# Substitutions in a minibinder against a Spirulina DUF4332 protein

The target is a DUF4332 domain-containing protein from Spirulina.

Target sequence: MASFSSCTWAVEQLPGLPLAEANKMHTAGIKTTVDLLDLSRTPPQQAAIAHRLGIPLPSLRKWRAMADLARLPTVGCVHCGLLLHGGIASVQQLSQTPAHRLHAQLLRFHVATLQRRDLCPTIFEVQQWVSEAKTLSLAD

Starting binder, a 73-residue minibinder: SELEELEEKYEKLIERAEKLIKEFGSDDFEFVAFILKRALEKKKERTLKDMKDIYEYAEDFVEFLVDFYGEYQ

Backbone model:
Amino acid sequence: MASFSSCTWAVEQLPGLPLAEANKMHTAGIKTTVDLLDLSRTPPQQAAIAHRLGIPLPSLRKWRAMADLARLPTVGCVHCGLLLHGGIASVQQLSQTPAHRLHAQLLRFHVATLQRRDLCPTIFEVQQWVSEAKTLSLAD
Amino acid sequence: SELEELEEKYEKLIERAEKLIKEFGSDDFEFVAFILKRALEKKKERTLKDMKDIYEYAEDFVEFLVDFYGEYQ
């Protein structure tokens, strides 16, 4: 039924991931966002991976959240960080979020940072993200 | 005034974010403190609505971060 495939990215494409942390991931065999997600499915796995990599658990959870969101084609690595600033940490959460509420929060973010409401993704783009999230959430 | 009350809220949220930096060790709380301080520094150049919007964003984001990071502590 779903007509799109989830996306996979090299971990170094995640916005804000320091090169040092990306290198640590590579040495542990984590090259892609799928690798990261596969090895961090549960809280114990997340803690174990963070400990093994020598990175703070909050940082690991942040990269995992972005990796999950980046699976959506219209989100990708371009918007996964923005979604986190909108209070969205997973595809499942996004699928249950009213698009107008998320869009309003993103407008506030753009006021707080750039003072450029015109740079915020449109309500139509946000609706598309939510729609893709509903589709992918059913497949998970 | 309404602006003065809002500024007091800013200061309290900044203080909270700075404590949360120590507790969680996350750059996200540093970011929250930064945007709030910057907004206060530039308050004469902003509308009251923008100052409210910035505060509402920051408050919601702090609560999200506390829930997100606290879930595994």

All structures and outcomes here are computed, not measured in an experiment.

## Round 1: lysine in place of Glu11

What binding consequence is predicted for lysine in place of the binder's Glu11?

Result: Unaltered binding. Neither side chain makes steady contact with the target from this spot in helix 1, which probably explains why reversing the charge matters little. The parent sequence, meaning the best design so far, remains the starting binder.

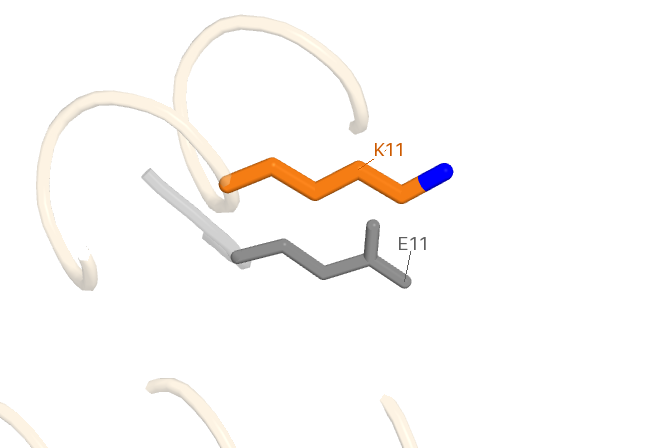
Lysine in place of Glu11, with the old side chain gray and the new one orange; target residues, blue in close-ups, are too distant to appear. These views use one predicted model apiece and draw its polar contacts as dashes; only those that persist from model to model count as bonds in the text.

## Round 2: glutamine in place of Tyr57

Is the modelled complex favoured or disfavoured by glutamine in place of Tyr57?

Result: Strongly disfavoured. In helix 3, the tyrosine hydrogen-bonds to target His85 and lies against Gln105, Arg108 and Phe109. Glutamine keeps the last two contacts and bonds to the Gln105 backbone, but gives up His85. The site seems to want a broad ring.

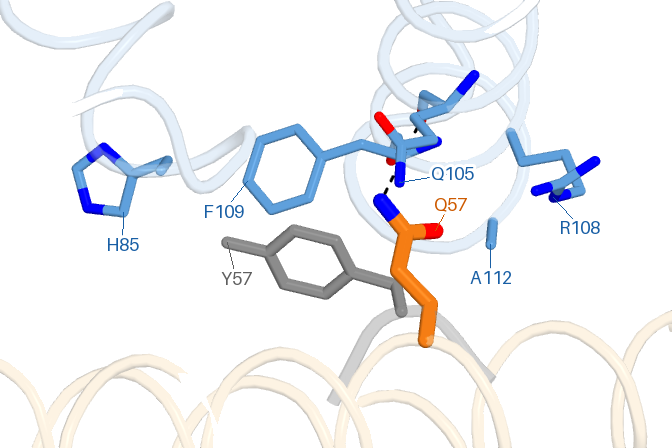
Glutamine in place of Tyr57, with target His85, Gln105, Arg108 and Phe109.

## Round 3: asparagine in place of Ile54

What is the computed verdict on asparagine in place of Ile54?

Result: Detrimental. This helix 3 isoleucine rests against target Val111 and Ala112, whereas asparagine only grazes Ala112. A polar amide is probably a poor partner for these nonpolar side chains.

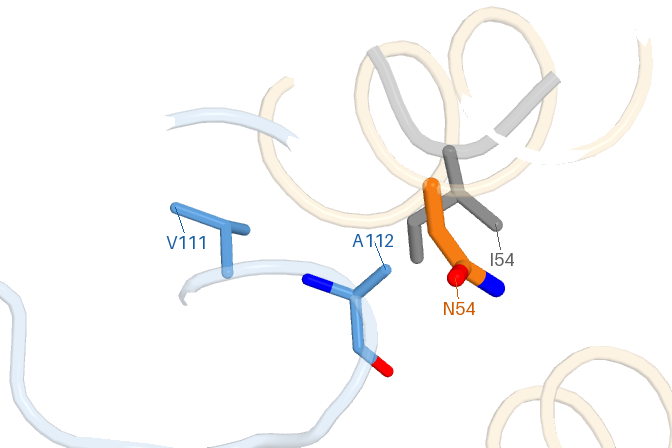
Asparagine in place of Ile54, with target Val111 and Ala112.

## Round 4: asparagine in place of Phe64

How is asparagine in place of Phe64 expected to affect recognition of the target?

Result: Recognition suffers greatly. From helix 3, the phenylalanine covers target Leu84, Gly87, Ile88 and Ala89. Asparagine reaches only Gly87, leaving much of this nonpolar patch without its partner.

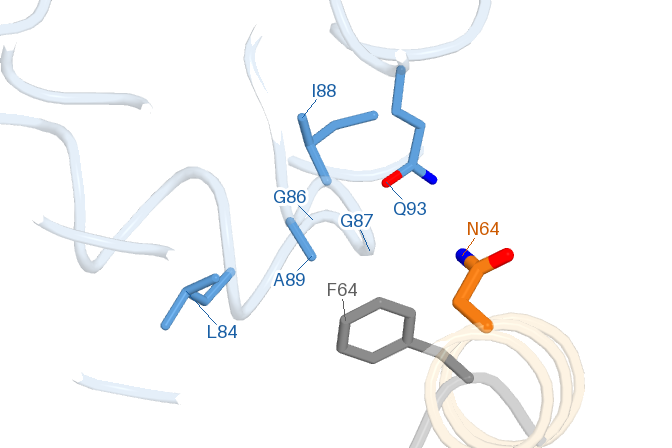
Asparagine in place of Phe64, with target Leu84, Gly87, Ile88 and Ala89.

## Round 5: leucine in place of Phe31

What happens to predicted binding with leucine in place of Phe31?

Result: Reduced binding. The helix 2 ring meets target His85, Phe109 and Thr113, while leucine merely brushes the first two. The binder's Ile35 and Arg38 find new contacts, but these apparently cannot replace an aromatic ring among aromatic neighbours.

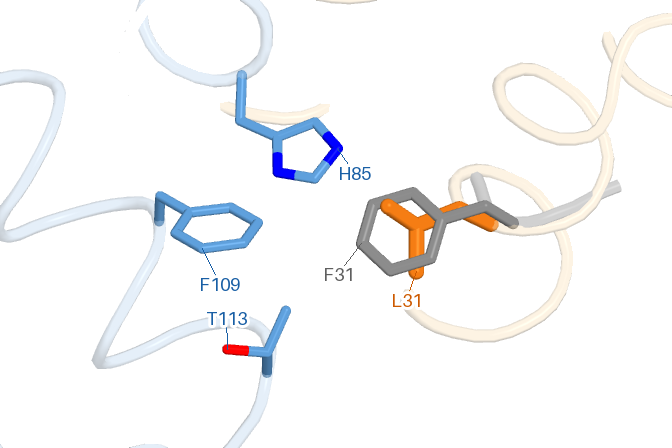
Leucine in place of Phe31, with target His85, Phe109 and Thr113.

## Round 6: tyrosine in place of Arg46

Does tyrosine in place of Arg46 favour or disfavour the predicted complex?

Result: It favours it. This loop position trades contact with target Gln115 for contact with Leu114, a natural partner for a ring. The binder's Arg38 also reaches Leu114 and hydrogen-bonds to the target's Ala112 backbone, while its Tyr72 meets target Leu57, so the gain may be shared. The Tyr46 variant becomes the parent sequence.

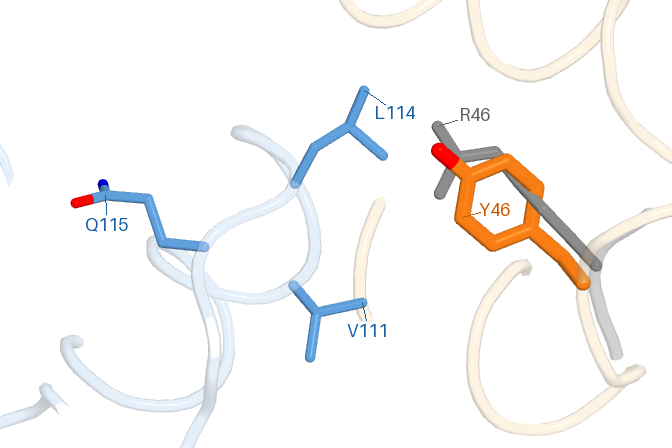
Tyrosine in place of Arg46, with target Val111, Leu114 and Gln115.

## Round 7: asparagine in place of Phe61

What verdict does the prediction give on asparagine in place of Phe61?

Result: Highly detrimental. The helix 3 ring lies against target His85. Asparagine bonds to that residue's backbone instead, and the binder's Phe31 loses its His85 contact, as does Tyr57 its bond to the side chain. One new hydrogen bond seems poor compensation for this aromatic cluster.

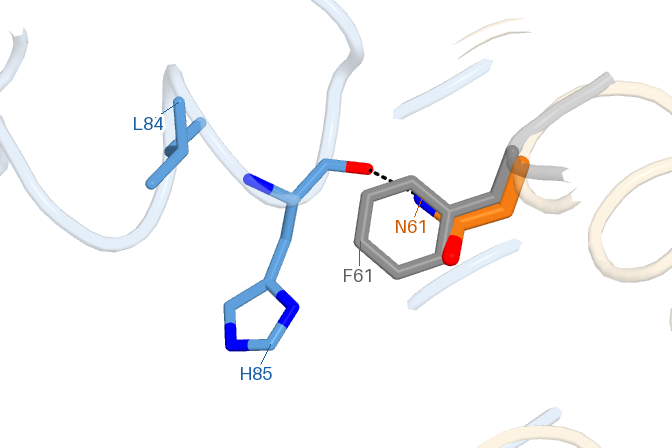
Asparagine in place of Phe61, with target Leu84 and His85.

## Round 8: leucine in place of Ile54

How well is the binder expected to recognise its target with leucine in place of Ile54?

Result: Far less well. Leucine keeps target Ala112 but loses Val111, and the binder's Glu71 loses a salt bridge with target Arg61. Leucine is about as hydrophobic as isoleucine but branches farther from the backbone, so shape probably matters here.

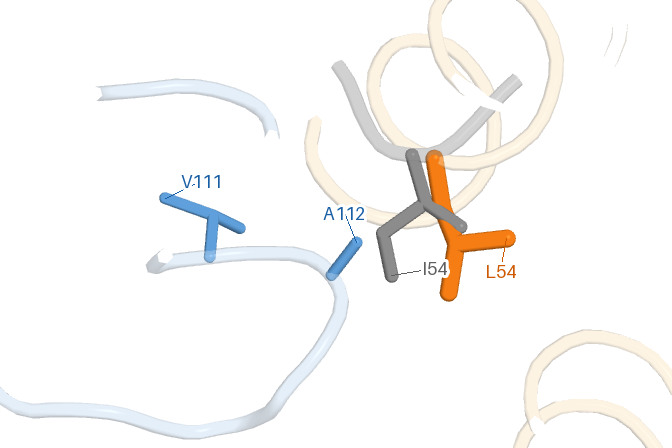
Leucine in place of Ile54, with target Val111 and Ala112.

## Round 9: tyrosine in place of Phe61

How would you summarise predicted binding with tyrosine in place of Phe61?

Result: Essentially unaltered. Tyrosine sits against target His85 just as phenylalanine does. Together with round 7, this suggests that the ring matters and an added hydroxyl is tolerated. The parent sequence keeps Phe61.

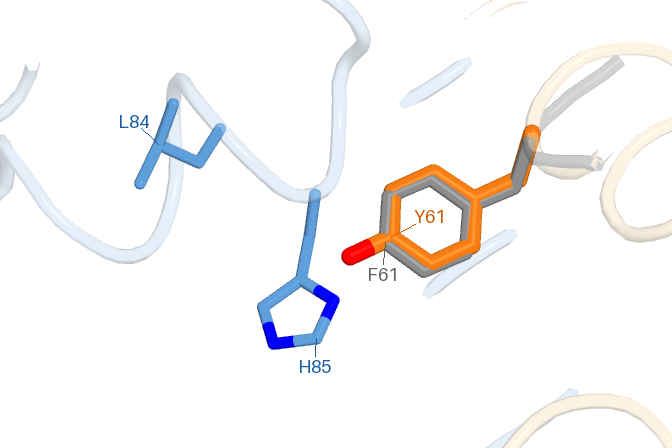
Tyrosine in place of Phe61, with target Leu84 and His85.

## Round 10: asparagine in place of Asp28

Is computed complex formation helped or hindered by asparagine in place of Asp28?

Result: Neither. The helix 2 aspartate forms a salt bridge with target Lys62, while asparagine only skims Lys62 and His85. The bridge may be dispensable, or offset by one gained between binder Asp53 and target Arg117. Asp28 stays.

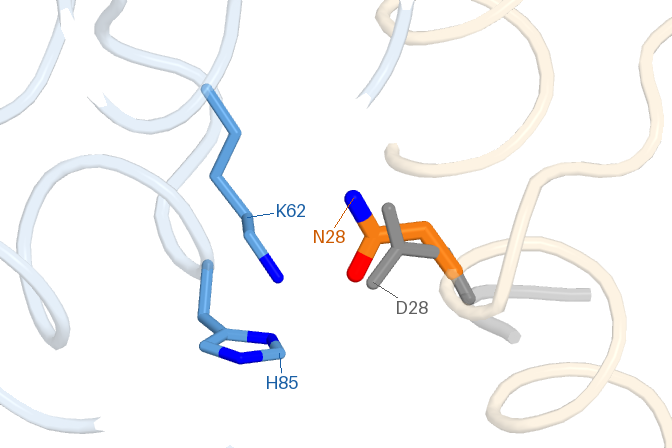
Asparagine in place of Asp28, with target Lys62 and His85.

## Round 11: glutamate in place of Tyr72

And the predicted verdict on glutamate in place of Tyr72?

Result: Neutral. Near the end of helix 3, tyrosine touches target Leu57 and Arg61 and hydrogen-bonds to the latter. Glutamate holds no steady contact, so these interactions appear to contribute little. Tyr72 is retained.

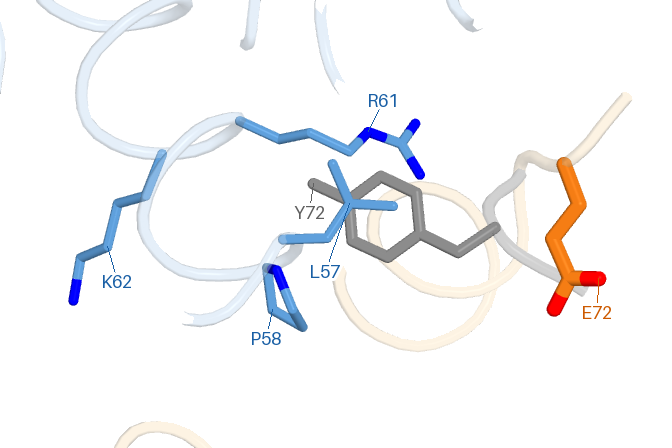
Glutamate in place of Tyr72, with target Leu57, Pro58, Arg61 and Lys62.

## Round 12: glutamate in place of Asp50

What does glutamate in place of Asp50 do to modelled recognition?

Result: Recognition looks essentially the same. Both acids touch target Val111 from helix 3, and the extra methylene brings no new partner. The parent sequence is unchanged.

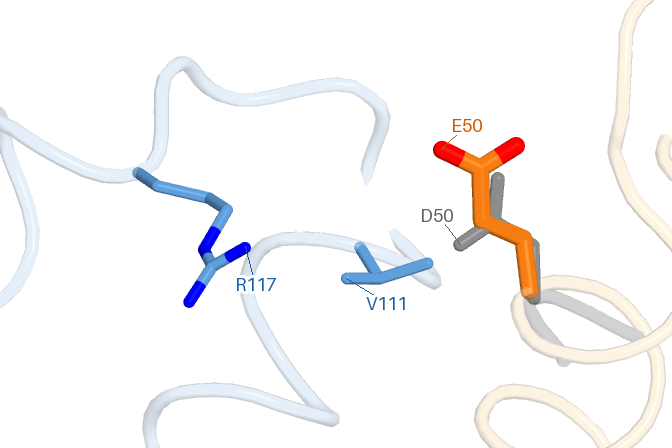
Glutamate in place of Asp50, with target Val111 and Arg117.

## Round 13: asparagine in place of Tyr57

What binding consequence is expected from asparagine in place of Tyr57?

Result: Greatly reduced binding. The tyrosine hydrogen-bonds to both the backbone and side chain of target His85 and leans on Arg108 and Phe109. The asparagine variant cannot be placed reliably, so its contacts are unknown. As with glutamine, a small amide seems unable to stand in for the ring.

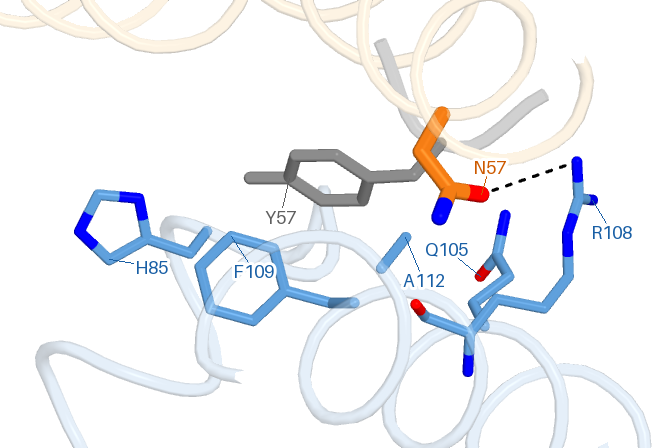
Asparagine in place of Tyr57, in an uncertain pose, with target His85, Arg108 and Phe109.

## Round 14: lysine in place of Phe64

Is the predicted complex favoured or disfavoured by lysine in place of Phe64?

Result: Neither. Lysine retains only target Gly87 from the phenylalanine's patch, while the binder's Asp60 and the Tyr57 backbone gain hydrogen bonds to target Gln105. Asparagine also kept Gly87 and gained the Asp60 bond, yet fared far worse, so the contacts do not readily explain this tolerance. Phe64 stays.

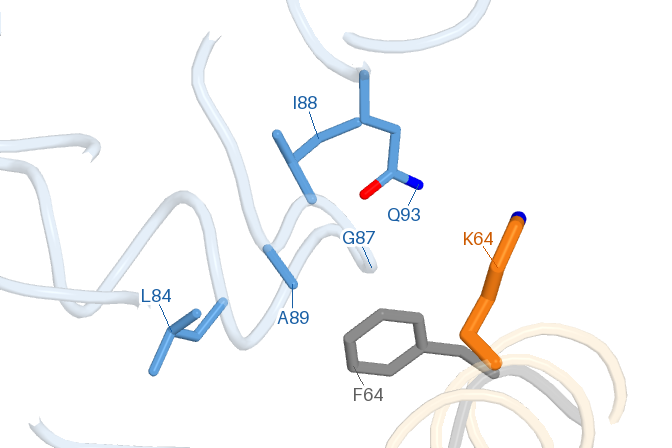
Lysine in place of Phe64, with target Leu84, Gly87, Ile88 and Ala89.

## Round 15: aspartate in place of Glu71

How does the computation judge aspartate in place of Glu71?

Result: Neutral. The shorter acid loses the salt bridge from helix 3 to target Arg61 and finds no lasting replacement. Tyr57 also loses its bond to the target's His85 side chain, so neither link appears essential. Glu71 remains.

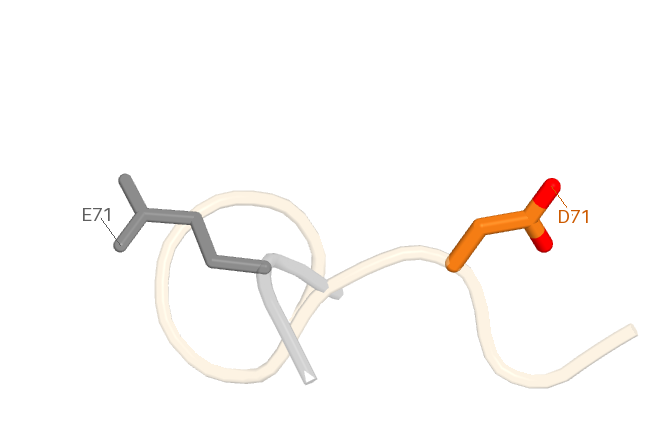
Aspartate in place of Glu71, with the old binder laid onto the new pose and no target residue near enough to draw.

## Round 16: methionine in place of Phe64

How is recognition predicted to respond to methionine in place of Phe64?

Result: Recognition suffers. Though nonpolar, methionine touches only target Gly87, losing Leu84, Ile88 and Ala89. Lysine loses the same contacts without penalty, so lost coverage alone cannot account for the outcomes at this position.

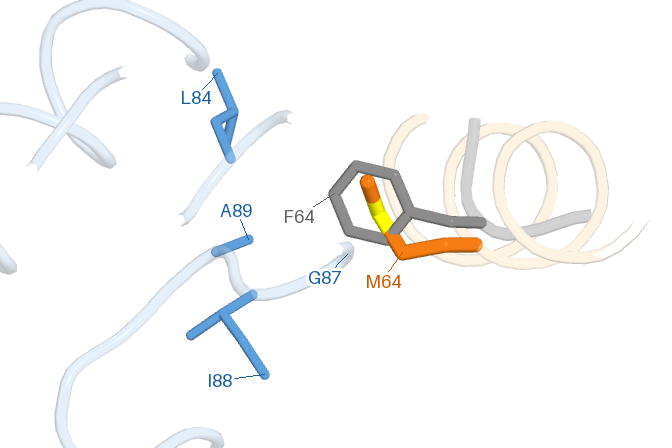
Methionine in place of Phe64, with target Leu84, Gly87, Ile88 and Ala89.

## Round 17: histidine in place of Ile54

What is the outlook for computed binding with histidine in place of Ile54?

Result: Reduced binding. Histidine still touches target Val111 and Ala112, but the binder's Asp50 loses Val111, and its Arg38 and Tyr46 lose target Leu114. A flat, polar ring may fit differently enough to unsettle its neighbours, again pointing to isoleucine's shape.

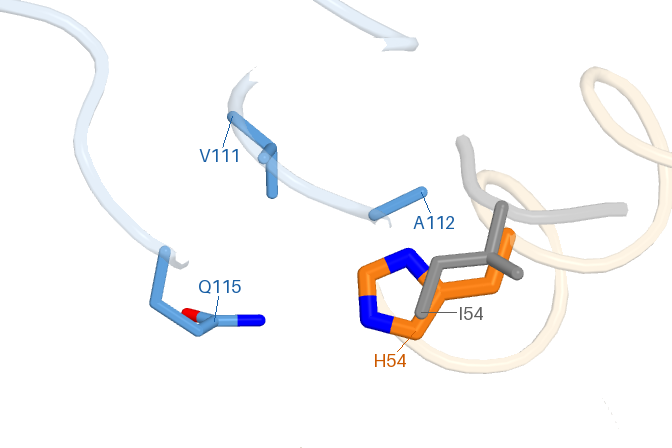
Histidine in place of Ile54, with target Val111, Ala112 and Gln115.

## Round 18: tryptophan in place of Tyr57

Does tryptophan in place of Tyr57 favour or disfavour the modelled complex?

Result: It favours it. Tryptophan gives up the bond to the target's His85 side chain but keeps the backbone bond and the contacts with Arg108 and Phe109, and extends to Gln105 and Ala112. The larger ring probably fills the site better. The Trp57 variant becomes the parent sequence.

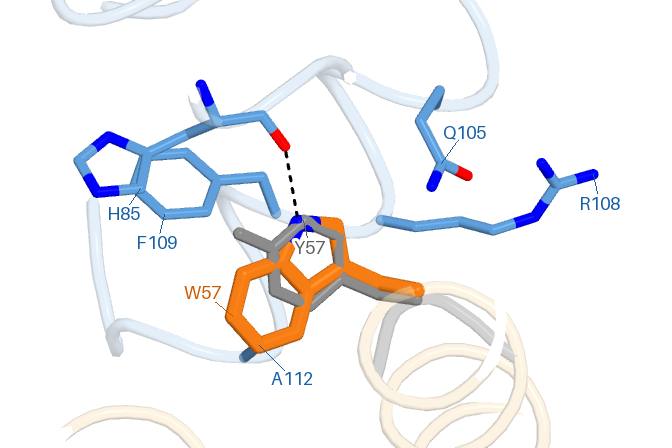
Tryptophan in place of Tyr57, with target His85, Gln105, Arg108, Phe109 and Ala112.

## What this target wants from a binder

The best design carries tyrosine in place of Arg46 and tryptophan in place of Tyr57. It is predicted to bind far better than the starting binder, with a confidently modelled interface.

Final sequence: SELEELEEKYEKLIERAEKLIKEFGSDDFEFVAFILKRALEKKKEYTLKDMKDIYEWAEDFVEFLVDFYGEYQ

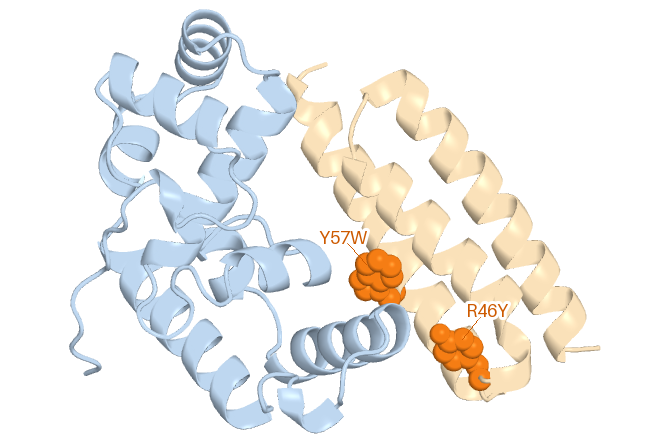
The final complex, with the target pale blue, the binder pale orange and the substituted side chains Tyr46 and Trp57 as orange spheres.

The predictions favour aromatic side chains around target His85 and Phe109: tryptophan at binder position 57, phenylalanine or tyrosine at 61, and phenylalanine at 31. They also favour isoleucine at 54, against target Val111 and Ala112, and tyrosine at 46, beside target Leu114. Phenylalanine at 64 covers the target's Leu84 and Gly87 to Ala89, although lysine scores about as well. The binder's Phe68 also makes broad contact but was never varied.

The tested substitutions at binder positions 11, 28, 50, 71 and 72 make little predicted difference, even where a salt bridge disappears. The predictions argue against small amides at 54, 57, 61 and 64, and against histidine at 54. They also caution against treating hydrophobic residues as interchangeable, since leucine at 31 or 54 and methionine at 64 all weaken modelled binding.